# Mutations in a minibinder against an Actinoplanes ketosteroid isomerase-like protein

A proline, the second of a consecutive pair in a glycine-rich loop, was the most distinctive residue of the site on the target, a ketosteroid isomerase-like protein from Actinoplanes. All structures and binding outcomes described here were computed, and none was measured in an assay.

Target sequence: MERDLPDVIAEITAAFEAYERALVADDVEGILAFFAPAAVRFGIADQQIGIEEQARWRRAQGGLPPGRRLKDTIIQGYGESVAVVTTLFGYPGSDVLGRQSQTWVRLPEGWRIVTAHVSEPARQPT

Starting binder sequence: PGSSPFLDDEAYAAVLPHLQRQVEGSARYLLQLALEEGKSPDDPEVRAHRAWIEAFLRRKGIMAPSGRPSFEEILEGLRRFFFED

Structure prediction before any mutation:
């Protein structure tokens, strides 16, 4: 299995950037278009199994806070049809960085997220 | 001498129901912009963070669906969100 094929990296970079723009804009339908129908998403305090649960959840929620910034984004390609994107993310007013990972697969309709996971570090007991 | 104890970030952070870091961070940044840096209510970042917090509190039913809340009303809404769950 070849890694980081240039065309895969270019396509996933563009797809991930478009996804993040939709996310920052709170473009719910645009966000959902990047997910496969059976995609599983684990959010920081929520989960959605399949796109219909995700659609209901996103339509019921407001958008993200302003000022989202990504840090240390890594895109890894595995053959022609699978890619993994991981990144840290942060917001003004907090020095806590969240973590996001996504598995993308190339489907007949294009690249789609099949699994997403978002977490934050636990606050240490003192 | 403006930062009073009722604006203390520690008071807002001390009681944590789950997933509050984004709301807490946005609220802290709004306070930093408005009170510590003296930014006007018309500053684009002040307006963005204020609007987001207001919309969040309205969706949670903590704040009335319309009107222009005072800064103190927004802080009270945040207090209710953090401490009444």
């Amino acid at each position: 299995m070849e890694r980081d094929l240039p065309d895969v990296i270019a396509e996933i970079t563009a797809a991930f950037e478009a996804y993040e723009r939709a996310l920052v804009a709170d473009d719910v339908e645009g966000i959902l278009a990047f997910f496969a129908p059976a995609a599983v998403r684990f959010g920081i305090a929520d989960q959605q199994i399949g796109i219909e649960e995700q659609a209901r959840w996103r339509r019921a929620q407001g958008g993200l806070p302003p000022g989202r910034r990504l840090k240390d984004t890594i895109i890894q390609g595995y053959g022609e049809s699978v890619a993994v994107v991981t990144t840290l993310f942060g917001y003004p007013g907090s020095d806590v960085l969240g973590r996001q990972s996504q598995t993308w697969v190339r489907l007949p309709e294009g690249w789609r997220i099949v699994t997403a996971h978002v977490s934050e570090p636990a606050r240490q007991p003192t | 001498p403006g930062s009073s104890p009722f604006l203390d970030d520690e008071a807002y952070a001390a009681v944590l129901p789950h997933l509050q870091r984004q709301v807490e961070g946005s609220a802290r940044y709004l306070l930093q912009l408005a009170l510590e840096e003296g930014k006007s209510p018309d500053d684009p970042e002040v307006r963005a963070h204020r609007a987001w917090i207001e919309a969040f509190l309205r969706r949670k039913g903590i704040m009335a669906p319309s009107g222009r809340p005072s800064f103190e009303e927004i802080l009270e809404g945040l207090r209710r969100f953090f401490f009444e769950d």

The 85-residue minibinder began without a reliably predicted position on the target. Each trial mutated the best design so far, called the working design, and was compared with it.

## Trial 1: L16R, R28D and A48G

Binder residues Leu16 in a loop, Arg28 in helix 2 and Ala48 in helix 3 were mutated together, none having assignable contacts. Predicted affinity turned out lower. The variant also lacked a reliable pose, so contacts offered no explanation.

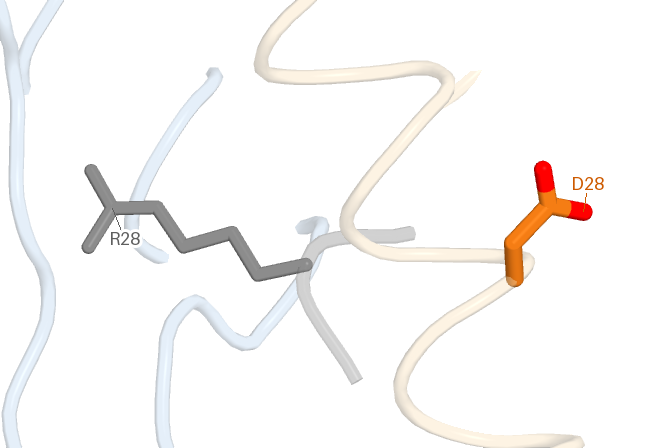
R28D is shown with the earlier binder overlaid on the variant's pose, the old side chain gray and the new one orange; target residues, blue in close-ups, were too distant to draw. These views use one predicted model apiece and draw its polar contacts as dashes; the text goes by what most predictions agree on, which may be fewer bonds.

## Trial 2: R59H

The binder's Arg59, in helix 3 and without a defined partner, became a shorter, mostly neutral histidine. In predicted binding, the advantage went to the working design. Neither could be placed with confidence, leaving the cause unknown.

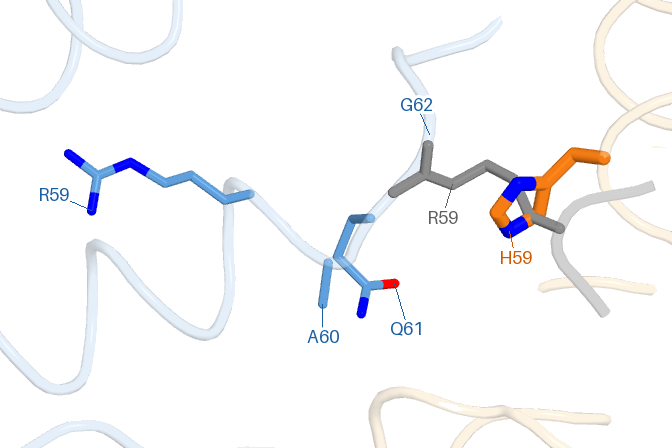
Binder mutation R59H is shown with target residues Arg59, Ala60, Gln61 and Gly62.

## Trial 3: R21K and H49N

Lysine replaced Arg21 in binder helix 2, and asparagine replaced His49 in helix 3. Neither original residue had established contacts. The substitutions reduced modelled affinity. No dependable pose emerged to explain why, and the starting sequence remained the working design.

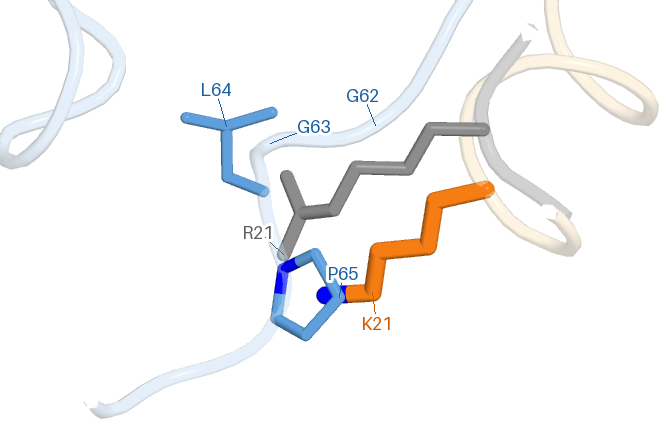
R21K is shown near target residues Gly62 to Pro65, with the earlier binder overlaid on the variant's pose.

## Trial 4: Q22E and G67K

The binder's Gln22 in helix 2 became glutamate and its loop residue Gly67 became lysine, neither having had a defined partner. Predicted affinity turned out higher, and both mutations were carried forward.

The binder now had a credible pose. Its Glu22 lay against target Pro65 and Tyr91, despite the like charge of target Glu120 nearby, while its Lys67 made no lasting contact. Glu22 may have helped seat helix 2 by resting its methylene groups on those rings, but its effect was not separated from that of Lys67.

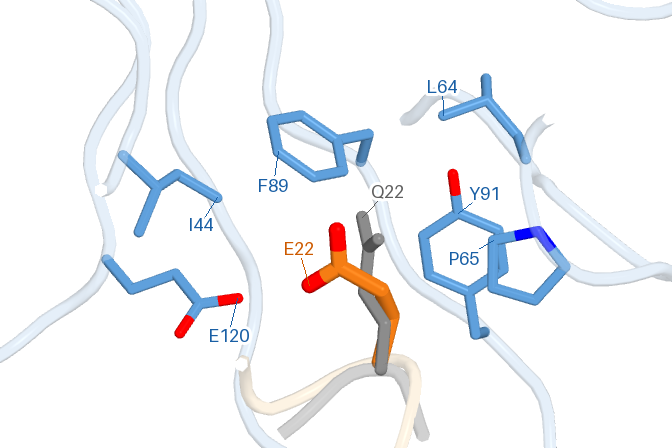
Q22E is shown with target residues Ile44, Leu64, Pro65, Phe89, Tyr91 and Glu120.

## Trial 5: H49W

His49 in binder helix 3, which rested against target Pro66, became tryptophan. Predicted binding favored the working design by a wide margin. The variant had no reliable pose, suggesting that the larger indole did not fit where the histidine ring had met the proline.

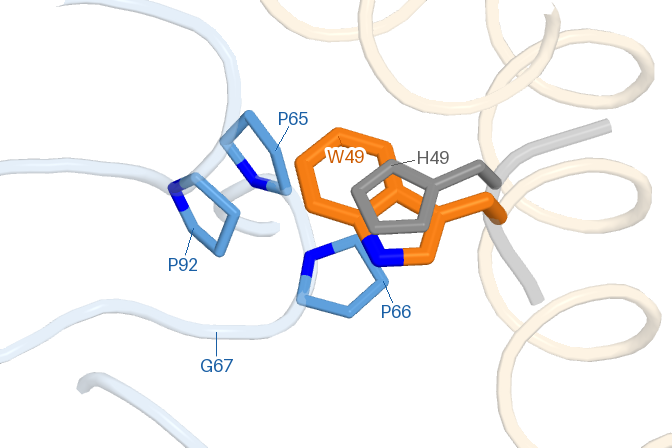
H49W is shown with target residues Pro65, Pro66, Gly67 and Pro92.

## Trial 6: H49L and R59L

Leucine replaced both His49 and Arg59 in binder helix 3, which had contacted target Pro66 and Gln61, respectively. The substitutions sharply reduced predicted affinity, and the binder's placement became uncertain. Added hydrophobicity apparently did not make up for the original shapes and polar groups, although either mutation could have been responsible.

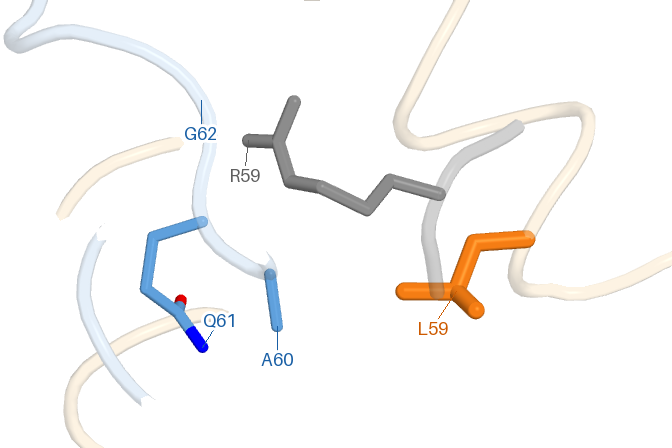
R59L is shown near target Ala60, Gln61 and Gly62, with the variant overlaid on the earlier pose.

## Trial 7: S26G and R28W

In binder helix 2, Ser26 became glycine and Arg28 became tryptophan. The serine had grazed target Pro66 and Pro92, and the arginine had just reached target Gly93. Computed affinity turned out far lower, with no trustworthy pose. Glycine may have loosened the helix, or tryptophan may have crowded the target loop.

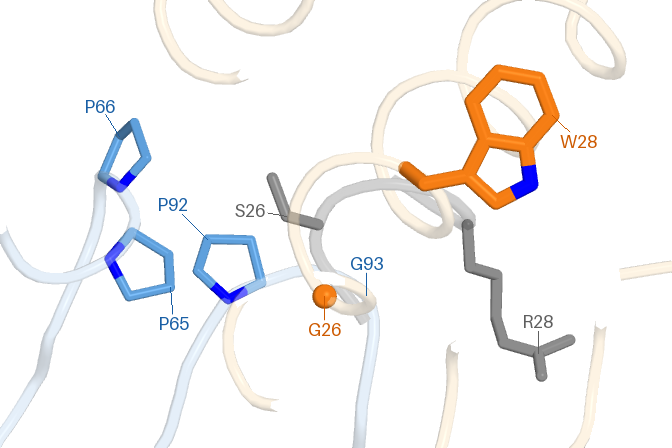
S26G and R28W are shown near target Pro65, Pro66, Pro92 and Gly93, with the variant overlaid on the earlier pose.

## Trial 8: E22L and R59V

The binder's Glu22, against target Pro65 and Tyr91, became leucine, and its Arg59, against target Gln61, became valine. The working design held a large advantage in predicted binding. The variant could not be placed reliably. Any benefit from removing a negative charge near target Glu120 was apparently outweighed.

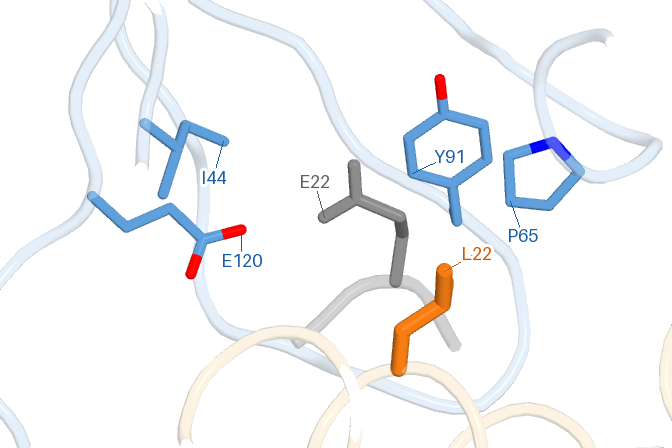
E22L is shown near target Ile44, Pro65, Tyr91 and Glu120, with the variant overlaid on the earlier pose.

## Trial 9: D9Y

Asp9 in binder helix 1, which had no persistent target contact, became tyrosine. The substitution greatly enhanced predicted affinity and joined the working design.

Tyr9 made no steady contact either. Elsewhere, binder His18 gained packing against target Ile44, while binder Arg59 lost its contact with target Gln61. The benefit was therefore probably indirect: exchanging a charge for an aromatic ring may have altered how the binder's helices settled and presented His18.

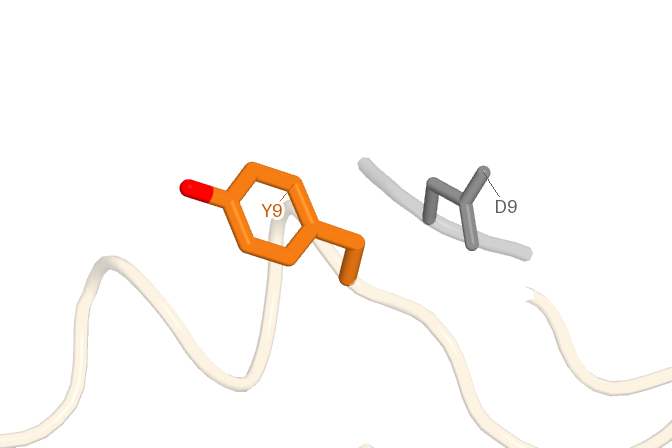
D9Y is shown with the earlier binder overlaid on the variant's pose and no target residue close enough to draw.

## Trial 10: Q32R

Gln32 in binder helix 2, with no regular partner on the target, became arginine. Predicted affinity turned out far lower.

Arg32 did not engage the target, but other contacts shifted. Binder Arg21 gained a hydrogen bond to the backbone of target Pro121. At target Gly93, binder Tyr29 gained packing while binder Arg28 lost its backbone hydrogen bond. That bond may have been worth more than the new contacts.

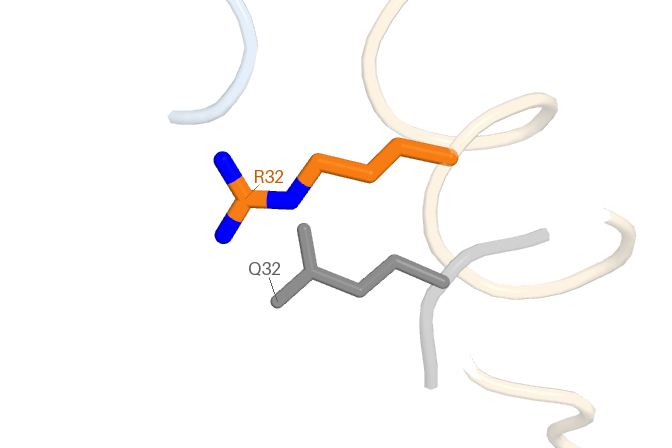
Q32R is shown with no target residue within drawing range.

## Trial 11: H49M and W52F

In binder helix 3, His49, against target Pro66, became methionine, and Trp52 became phenylalanine. The tryptophan had hydrogen-bonded to the target backbone at Gly63 and Leu64 and lain along Leu64, Pro65 and Pro66. Modelled binding strongly favored the working design.

The variant had no dependable pose. Phenylalanine lacks both the breadth and the NH donor of an indole, a plausible cause, though the methionine may also have contributed.

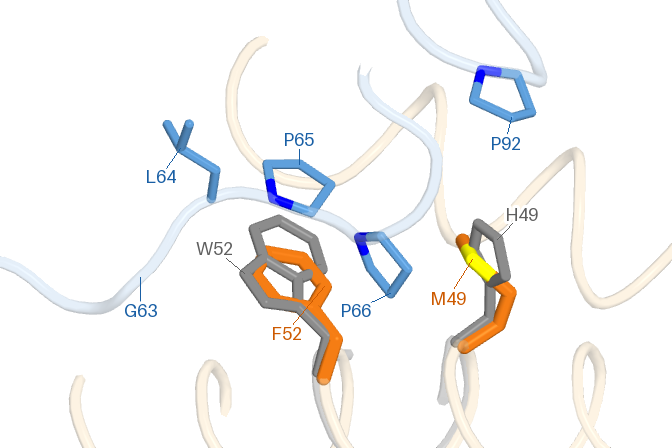
W52F and H49M are shown with target residues Gly63 to Pro66 and Pro92.

## Trial 12: R28G and A48S

The binder's Arg28, hydrogen-bonded to the backbone of target Gly93, became glycine, and its Ala48, against target Pro66, became serine. The substitutions greatly reduced predicted affinity and left the pose unresolved. Glycine removed a long hydrogen-bond donor, and serine put a hydroxyl at a nonpolar contact. Either could explain the loss.

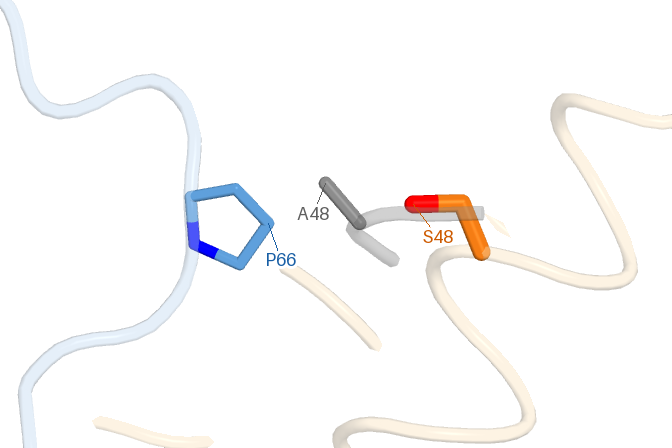
A48S is shown with target Pro66.

## Trial 13: E22Q and R59V

The binder's Glu22, against target Pro65, reverted to glutamine, and its Arg59, now against target Gly62, became valine. Computed affinity turned out far lower, and no reliable pose remained. Because glutamine nearly matches glutamate in shape, the charge may have mattered, but valine, a short residue less suited to helices, could also have caused the drop.

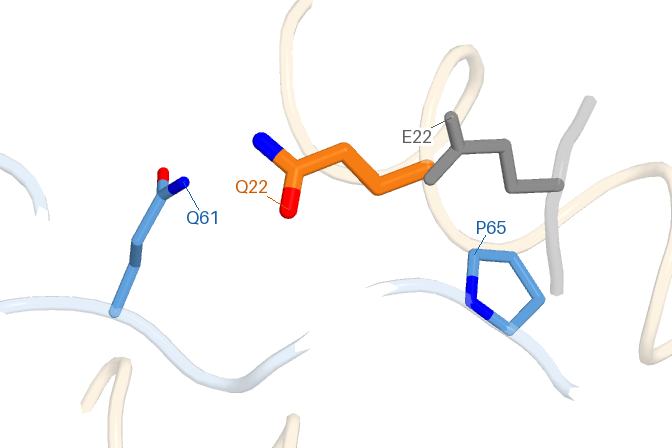
E22Q is shown with target Gln61 and Pro65.

## Trial 14: E22M, Y29I and A48R

Binder residues Glu22, Tyr29 and Ala48, which touched target Pro65, Pro92 and Pro66, respectively, became methionine, isoleucine and arginine. In predicted binding, a large advantage went to the working design. The variant's position was uncertain, possibly because its fit against the rigid proline rings was disturbed. No single mutation could be blamed.

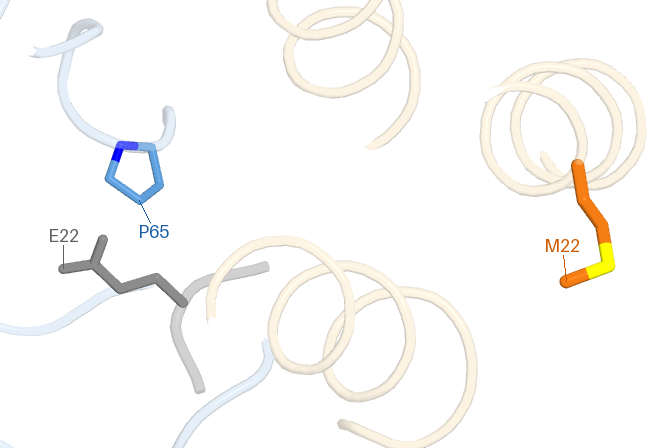
E22M is shown near target Pro65, with the variant overlaid on the earlier pose.

## Trial 15: L16V, E22M and S26W

The binder's Leu16, lightly touching target Ala45, became valine, and its Glu22, against target Pro65, became methionine. Its Ser26, which skimmed target Pro66 and Pro92, became tryptophan. The substitutions severely reduced modelled affinity, with no convincing pose. Tryptophan may have been too bulky for the space between the prolines, although its effect was not isolated.

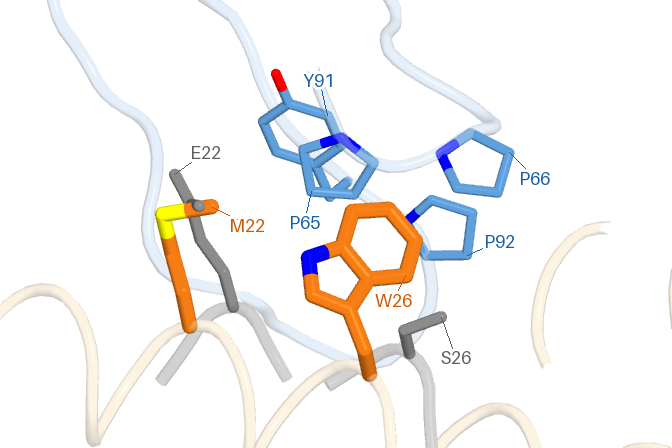
S26W and E22M are shown with target Pro65, Pro66, Tyr91 and Pro92.

## Trial 16: L19E, Q32R and P65E

In binder helix 2, Leu19 became glutamate and Gln32 became arginine, while the binder's own Pro65, in a loop, became glutamate. None had consistently contacted the target. Predicted affinity turned out higher, and all three mutations were kept.

Of the new residues, only Glu19 reached the target, brushing Gln61, and binder Arg21 lost its packing against target Val96. Since Q32R alone had been strongly unfavorable, one or both glutamates apparently offset it, perhaps through charge balance within the binder. The contacts did not explain the gain.

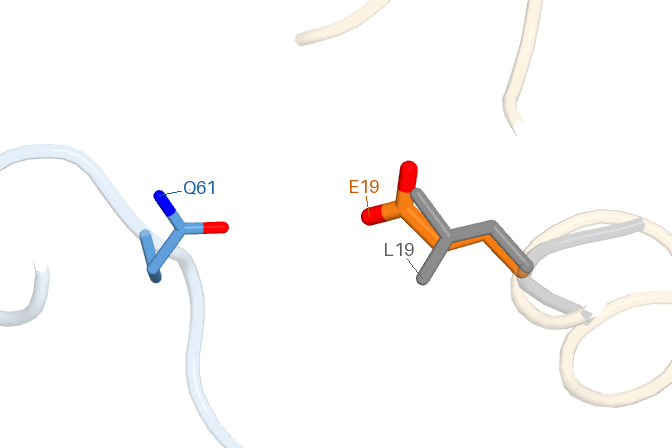
L19E is shown with target Gln61.

## The resulting design

The best design overall came from trial 16 and carried D9Y, L19E, Q22E, Q32R, P65E and G67K. Its predicted binding was far better than that of the start, and its interface was modelled with confidence.

Final binder sequence: PGSSPFLDYEAYAAVLPHEQREVEGSARYLLRLALEEGKSPDDPEVRAHRAWIEAFLRRKGIMAESKRPSFEEILEGLRRFFFED

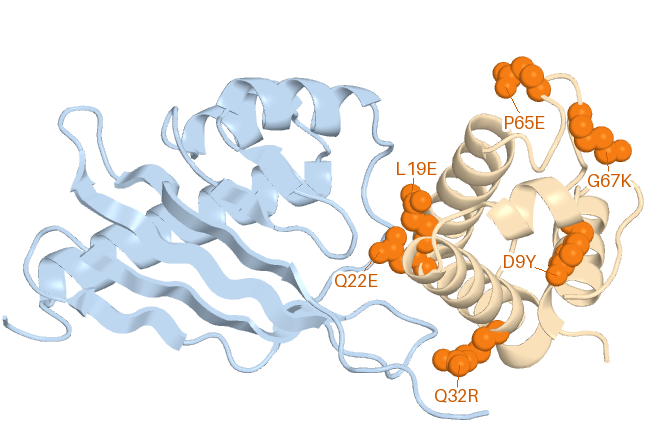
The whole final complex is shown with the target pale blue, the binder pale orange and the side chains that differ from the start as orange spheres.

## What the predictions favored

The predictions favored a binder that fitted against the target's loop prolines and hydrogen-bonded to the nearby backbone. In binder helix 3, Trp52 did both, covering target Leu64 to Pro66 and bonding to Gly63 and Leu64. A small Ala48 and the compact ring of His49 completed the packing around target Pro66.

In binder helix 2, the favored residues were glutamate at 22 against target Pro65, an aromatic Tyr29 against target Pro92, and a long donor, Arg28, reaching the backbone of target Gly93. Binder Leu16 and His18 covered target Ala45 and Ile44. Binder Arg21 formed a salt bridge with target Glu120, and like charges were tolerated between binder Arg21 and target Arg123 and between binder Glu22 and target Glu120.

The clearest binder changes to avoid were tryptophan at 49 and arginine at 32 without the accompanying glutamates. Replacing Glu22, Ser26, Arg28, Tyr29, Ala48 or Trp52 was also disfavored, though only tested in combinations, and every variant that replaced Arg59 fared worse. The predictions thus favored preserving the side chains that faced the prolines, together with tyrosine at binder position 9, which helped greatly without steadily touching the target.